# Fitting a minibinder to a Thoeris anti-defense 2-like protein

A binder that covers nonpolar side chains must also accommodate the polar groups among them, since burying a charge or hydrogen-bonding group without a partner costs energy. This site posed both demands: aromatic rings and methionine lay along its strands, while the neighbouring loops and helices mixed leucines with charged residues. The target was a bacterial Thoeris anti-defense 2-like domain-containing protein, and the binder was a 69-residue chain of three helices. Every structure and binding outcome here came from prediction, not measurement.

Target sequence: MKEYIGVKLIKAEPMNLIDAEEKLQKKIKPGNEPGYLVVYQDGYMSWSPKEQFKEAYRETDGMTFGFAIEAAKQGFKIARAGWNGKGMFVVLMDALKLPAHSSQEPGAKVNDRTAKYIGEDTPLESQPYFAMWTAQGKWQPGWLASQADMLAEDWRIVS

Starting binder sequence: GDEEEEQEAQARRQFDIYAKEAEEAARSDDPKAPQELLNALMMLQMSAVLMGDSLSERFEEVKERVLSQ

Each design changed the binder and was compared with the parent sequence, meaning the best one found up to that point.

## 1. Binder positions 14 and 29

With tyrosine in place of Gln14 and glutamate in place of Asp29, computed binding went down. In the first helix, Gln14 had lain against the target's Trp133 and Lys138 and hydrogen-bonded to the Gly137 backbone, whereas tyrosine only grazed this area. In the following loop, Glu29 kept the salt bridge to the target's Lys116 and reached Arg113, but no longer rested on Tyr117. Either change could have been responsible, and neither was kept.

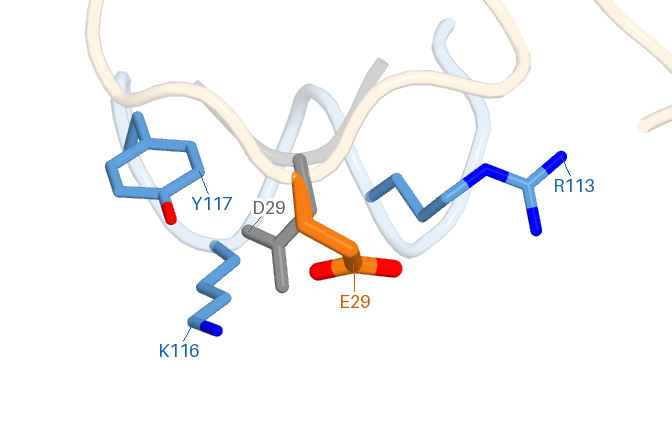
Glutamate in place of Asp29 beside the target's Arg113, Lys116 and Tyr117, with the old side chain gray, the new one orange and target residues blue. Dashes in these pictures mark polar contacts in a single prediction; the text follows the consensus of the predictions, so the two can differ.

## 2. Binder positions 45 and 46

Aspartate in place of Gln45, together with valine in place of Met46, was expected to help. Both shortened side chains on the second helix. Asp45 still touched the target's Met93 but lacked glutamine's hydrogen bonds to Asp94 and Tyr129, and Val46 retained only Met93 and Trp139 from methionine's broad footprint. Meanwhile, the binder's Ser47 gained a hydrogen bond to the target's Trp139. Shorter side chains may have let the helix settle better, though their separate effects were unknown. This design became the parent sequence.

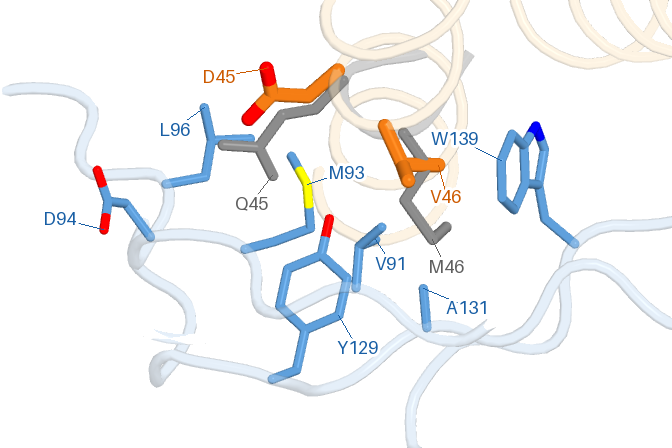
Aspartate in place of Gln45 and valine in place of Met46, near the target's Met93, Asp94, Tyr129 and Trp139.

## 3. Binder positions 38 and 45

Computed binding fell sharply with asparagine in place of Leu38 and isoleucine in place of Asp45. In the parent sequence, Leu38 covered the target's loop from Leu124 to Ser126, and Asp45 met Met93. No reliable bound arrangement emerged for the new design. A polar amide would plausibly cover that loop less well than leucine, but the isoleucine could also have contributed. Both changes were dropped.

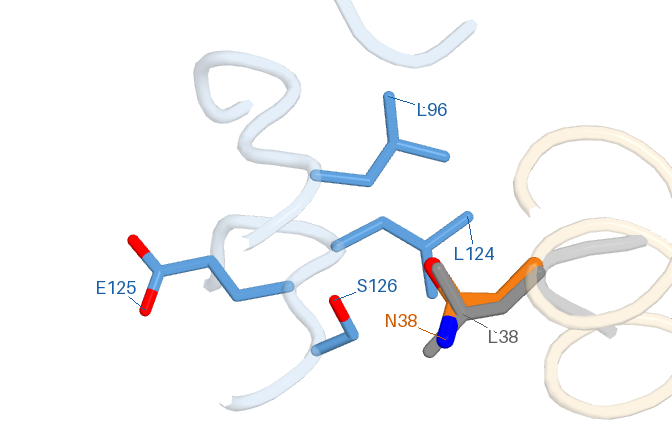
Asparagine in place of Leu38, laid onto the parent's pose, with the target's Leu96, Leu124, Glu125 and Ser126.

## 4. Binder position 7

Arginine in place of Gln7 left computed binding essentially level. Glutamine had touched the target's Trp133 from the first helix. Arginine kept that contact, reached Phe89 and hydrogen-bonded to the Ser159 backbone, but brought its positive charge close to the target's Lys77. Repulsion may have cancelled the gains, and Gln7 stayed.

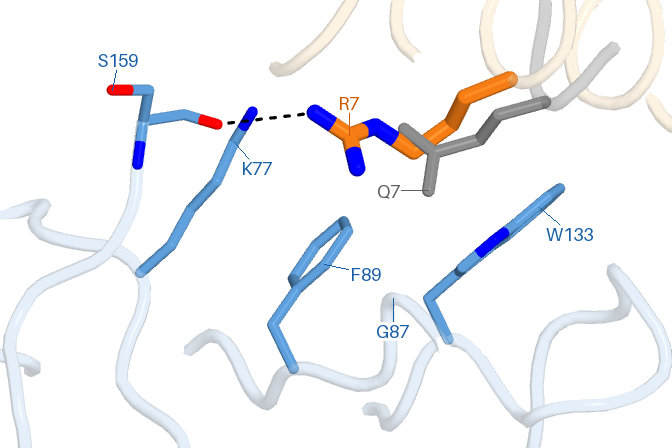
Arginine in place of Gln7 among the target's Lys77, Phe89, Trp133 and Ser159.

## 5. Binder positions 10 and 38

Leucine in place of Gln10, paired with asparagine in place of Leu38, was expected to hurt badly. Gln10 had rested on the target's Trp133 and Gly137, and Leu38 on the Leu124 loop. Again the complex could not be modelled with confidence. Asn38 was common to both such designs, which cast suspicion on it without isolating it. The parent sequence stood.

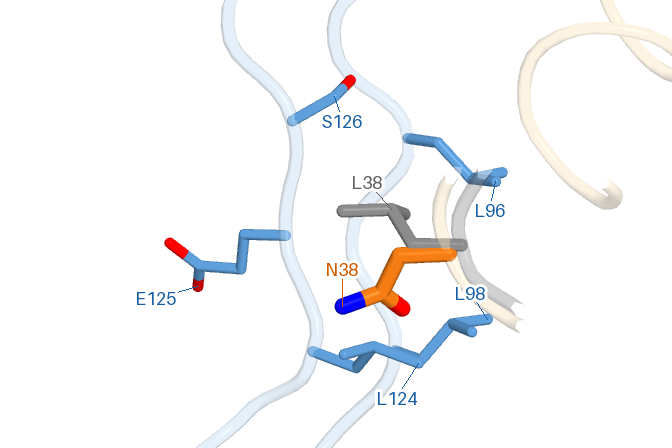
Asparagine in place of Leu38, superimposed on the parent's pose near the target's Leu96, Leu98 and Leu124 to Ser126.

## 6. Binder positions 37 and 69

A design with phenylalanine in place of Leu37 and glutamate in place of Gln69 sent computed binding far down. Leu37, on the second helix, had met the target's Leu124, while the terminal Gln69 had touched Ala108. The new binder had no dependable placement, so the effects of a bulkier ring and an added charge could not be traced. It was set aside.

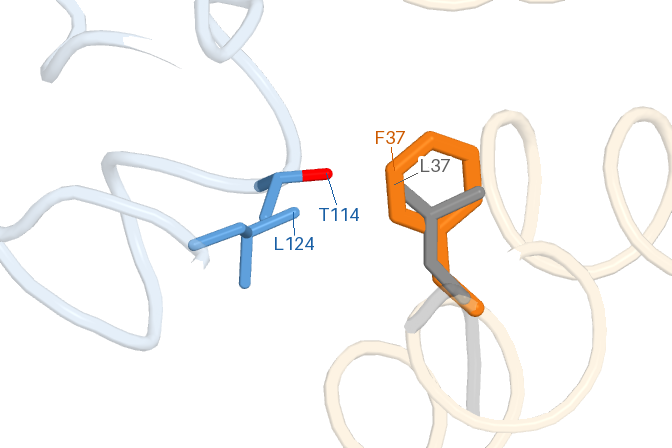
Phenylalanine in place of Leu37, with the target's Thr114 and Leu124.

## 7. Binder positions 45 and 47

Glutamate in place of Asp45 and histidine in place of Ser47 lowered computed binding steeply. Glu45 stayed on the target's Met93 and added a hydrogen bond to Tyr129. His47 leaned on the target's Trp139 but lost the hydrogen bond that serine had made to it. A small hydroxyl may have suited that spot better than a ring, although the longer acid could share the blame. Neither change was retained.

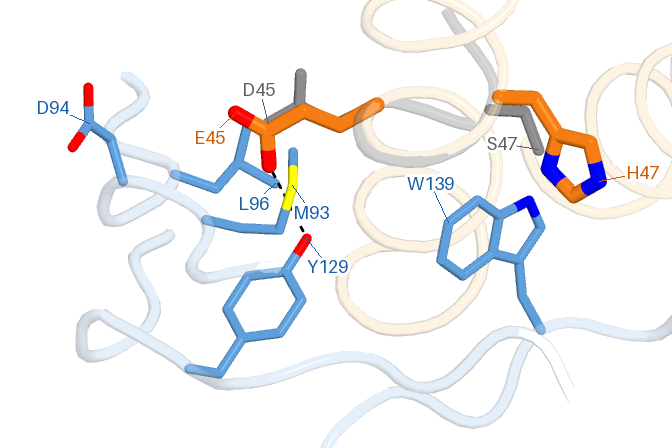
Glutamate in place of Asp45 and histidine in place of Ser47, near the target's Met93, Tyr129 and Trp139.

## 8. Binder position 49

When the design carried tryptophan in place of Val49, computed binding went up. From the second helix, valine had reached only the target's Met93, whereas the indole ring also spread over Val91 and Lys77. Lysine's long hydrocarbon stem can lie against an aromatic face, and the gain probably came from covering surface that valine left open. Trp49 entered the parent sequence.

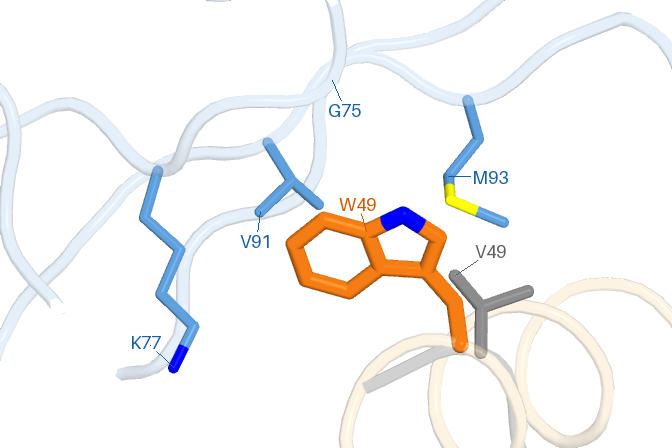
Tryptophan in place of Val49 beside the target's Gly75, Lys77, Val91 and Met93.

## 9. Binder position 69

Leucine in place of Gln69 was expected to hurt. The terminal residue left the target's Ala108 and instead made a backbone hydrogen bond to Arg113, a bond that required no leucine side chain. Farther away, the binder's Gln14 lost contact with the target's Trp133, and its Met42 with Leu96. Other contacts formed, so the cause was unclear, but leucine apparently found no nonpolar surface to cover. Gln69 was kept.

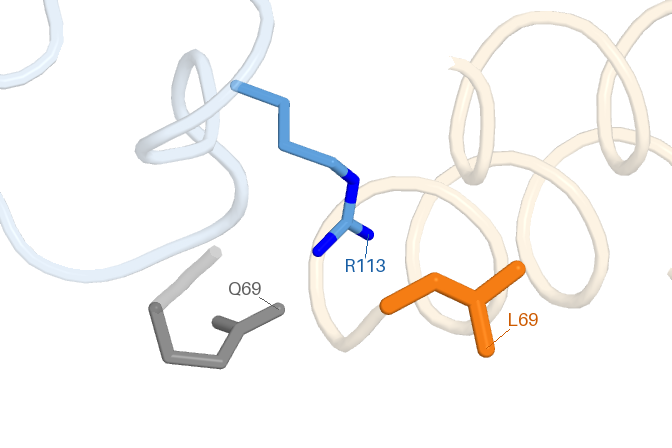
Leucine in place of Gln69 near the target's Arg113, with the old binder laid onto the new pose.

## 10. Binder positions 11 and 50

Computed binding rose with glycine in place of Ala11 and alanine in place of Leu50. Position 11, in the first helix, only brushed the target's Trp133 either way. Ala50 still touched the target's Phe89 and Trp139, and its backbone gained a hydrogen bond to Lys77. The binder's Met51 now reached Phe89, while its Trp49 traded Lys77 for Gly75. Trimming leucine may have let this end of the second helix sit closer. Both changes were carried forward.

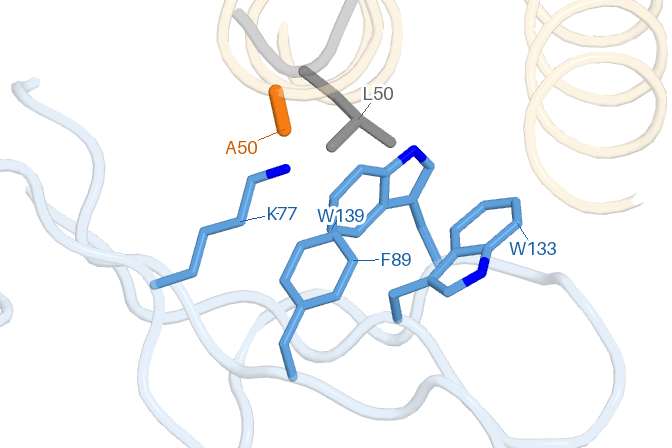
Alanine in place of Leu50 among the target's Lys77, Phe89, Trp133 and Trp139.

## 11. Binder positions 3 and 50

Leucine in place of Glu3, along with leucine in place of Ala50, brought computed binding down. Glu3 had no lasting target contact, and Leu3 merely skimmed the target's Gly87. Leu50 touched the target's Lys77, Phe89 and Trp139 but lacked the backbone hydrogen bond, and the binder's Met51 came away from Phe89, Trp133 and Trp139. This suggested that leucine displaced its neighbour. The design was dropped.

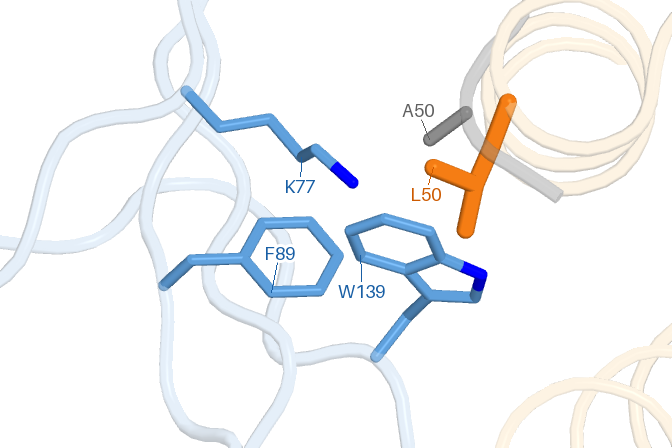
Leucine in place of Ala50 beside the target's Lys77, Phe89 and Trp139.

## 12. Binder positions 30 and 50

Combining threonine in place of Asp30 with leucine in place of Ala50 was expected to hurt greatly. In the binder's loop, Thr30 lost the backbone hydrogen bond to the target's Tyr117, although the adjacent Asp29 gained one. With Leu50, the bond to the target's Lys77 vanished again, as did Met51's contacts with Phe89 and Trp133. These shifts did not fully explain so large a fall. The parent sequence was unchanged.

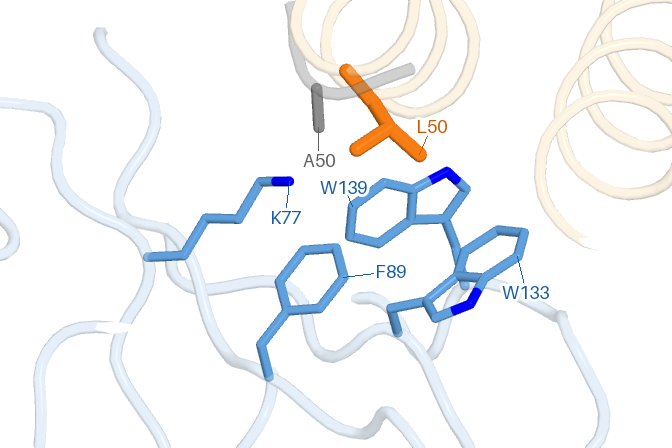
Leucine in place of Ala50, with the target's Lys77, Phe89, Trp133 and Trp139.

## 13. Binder positions 42 and 68

With glycine in place of Met42 and valine in place of Ser68, computed binding declined. Gly42 preserved a backbone hydrogen bond to the target's Tyr129 but gave up methionine's packing against Leu96, Ser126 and Tyr129. In the tail, Val68 met the target's Lys109 and Asn111 just as serine had. Glycine, which removes nonpolar surface and tends to destabilize helices, was the likelier cause. Both changes were discarded.

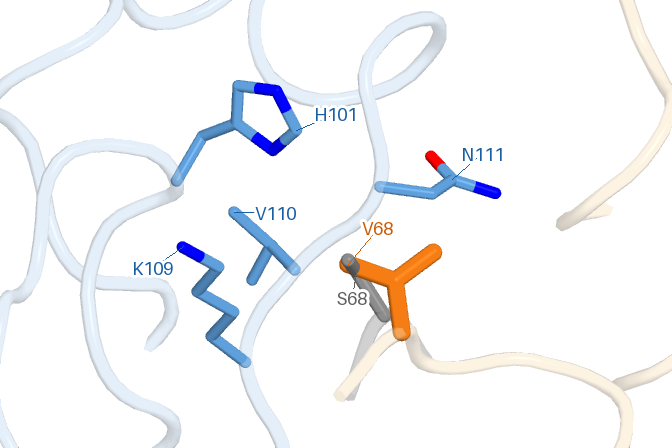
Valine in place of Ser68 beside the target's His101, Lys109, Val110 and Asn111.

## 14. Binder positions 11 and 30

Alanine in place of Gly11 and threonine in place of Asp30 made little difference to computed binding. Position 11 remained at the fringe of the target's Trp133, and the backbone hydrogen bond to Tyr117 again passed from binder position 30 to Asp29. Unless the changes offset each other, neither mattered much here, which pointed to Ala50 as the main source of the gain in design 10. The parent sequence was retained.

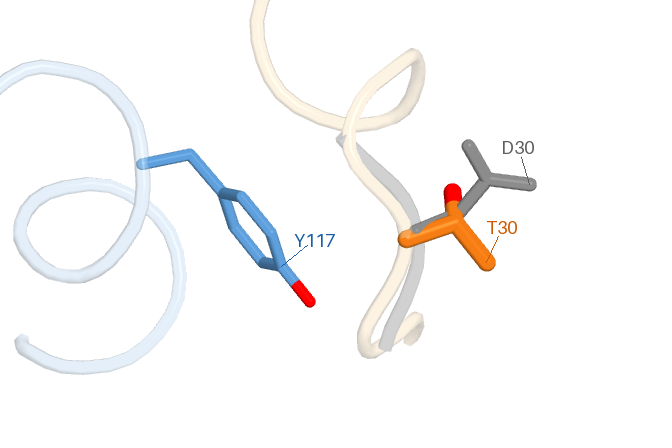
Threonine in place of Asp30 next to the target's Tyr117.

## 15. Binder positions 10 and 69

Leucine in place of both Gln10 and Gln69 was expected to hurt. Leu10 kept the target's Trp133 but lost Gly137. Leu69 again left the target's Ala108, forming backbone hydrogen bonds to Asn111 and Arg113, while the binder's Val66 and Ser68 lost theirs to Asn111 and Lys109. A shifted tail could account for the decline, though Leu10's share was unresolved. Both glutamines stayed.

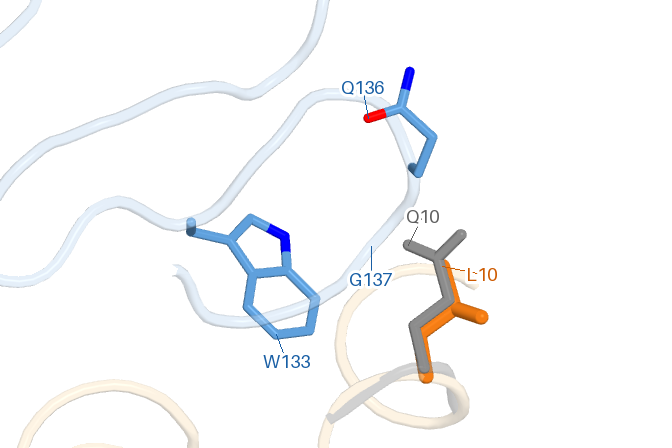
Leucine in place of Gln10 near the target's Trp133, Gln136 and Gly137.

## 16. Binder position 50

On its own, leucine in place of Ala50 drove computed binding down. It still touched the target's Phe89 and Trp139, but the backbone hydrogen bond to Lys77 was gone. The binder's Met51 again lost Phe89 and Trp133, and its Gln7 lost a hydrogen bond to Gly87. This isolated change supported the inference that extra bulk here kept neighbouring groups from the target. Ala50 was kept.

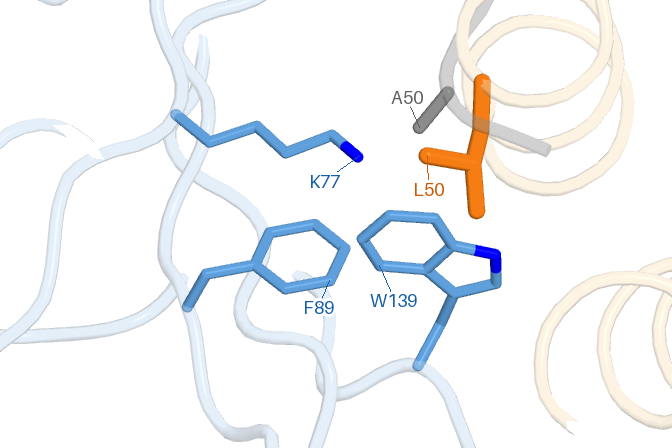
Leucine in place of Ala50 against the target's Lys77, Phe89 and Trp139.

## 17. Binder position 38

Tyrosine in place of Leu38 caused a large drop in computed binding. It kept leucine's contacts with the target's Leu124, Glu125 and Ser126 and added Leu96, yet the binder's Leu37 lost Leu124 and its Met42 lost Ser126. The larger, hydroxyl-bearing ring probably disturbed the packing around it. Together with the asparagine designs, this suggested a need for both moderate size and nonpolar character. Leu38 remained.

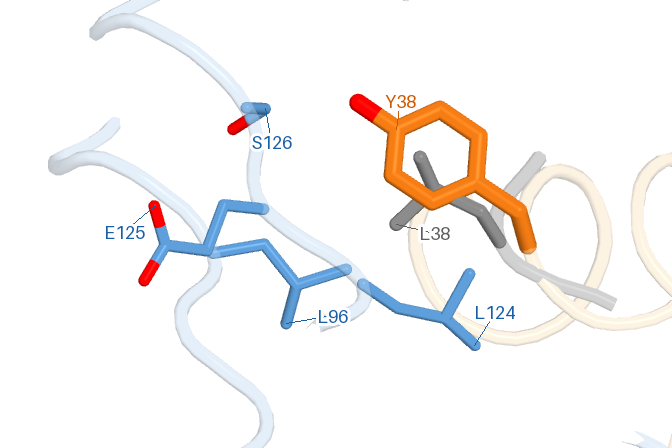
Tyrosine in place of Leu38 among the target's Leu96, Leu124, Glu125 and Ser126.

## The resulting binder

Design 10 was the best overall, carrying Gly11, Asp45, Val46, Trp49 and Ala50. Its computed binding was far above that of the starting sequence, and its interface was predicted with confidence.

Final binder sequence: GDEEEEQEAQGRRQFDIYAKEAEEAARSDDPKAPQELLNALMMLDVSAWAMGDSLSERFEEVKERVLSQ

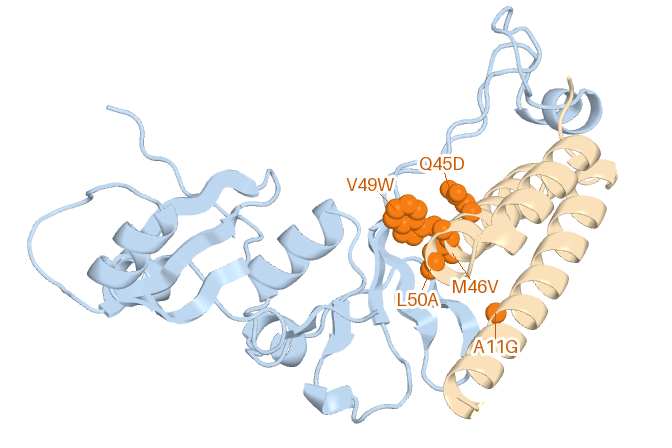
The whole final complex, with the target pale blue, the binder pale orange and side chains that differ from the start as orange spheres.

## What the predictions favored

The binder's second helix carried the core of the modelled interface. The predictions favored leucine at position 38 against the target's Leu124 loop, a large aromatic at 49 beside the target's Met93, and a small residue at 50, which apparently let the binder's Met51 reach the target's Phe89 and Trp133. Evidence from paired changes also favored short side chains at 45 and 46, serine at 47 to hydrogen-bond with the target's Trp139, and retention of Leu37 and Met42.

At the edges, the favored design kept the binder's Gln10 and Gln14 against the target's Trp133, its Asp29 paired with the target's Lys116, and a tail that hydrogen-bonded to Lys109 and Asn111 and ended in glutamine. Binder position 11 appeared tolerant, and arginine at 7, near the target's Lys77, offered no net gain.

The clearest things to avoid were tyrosine at 38 and leucine at 50 or 69, with asparagine at 38 also suspect. Added bulk was predicted to help where it covered open surface, and to hurt where it cost neighbouring residues their contacts.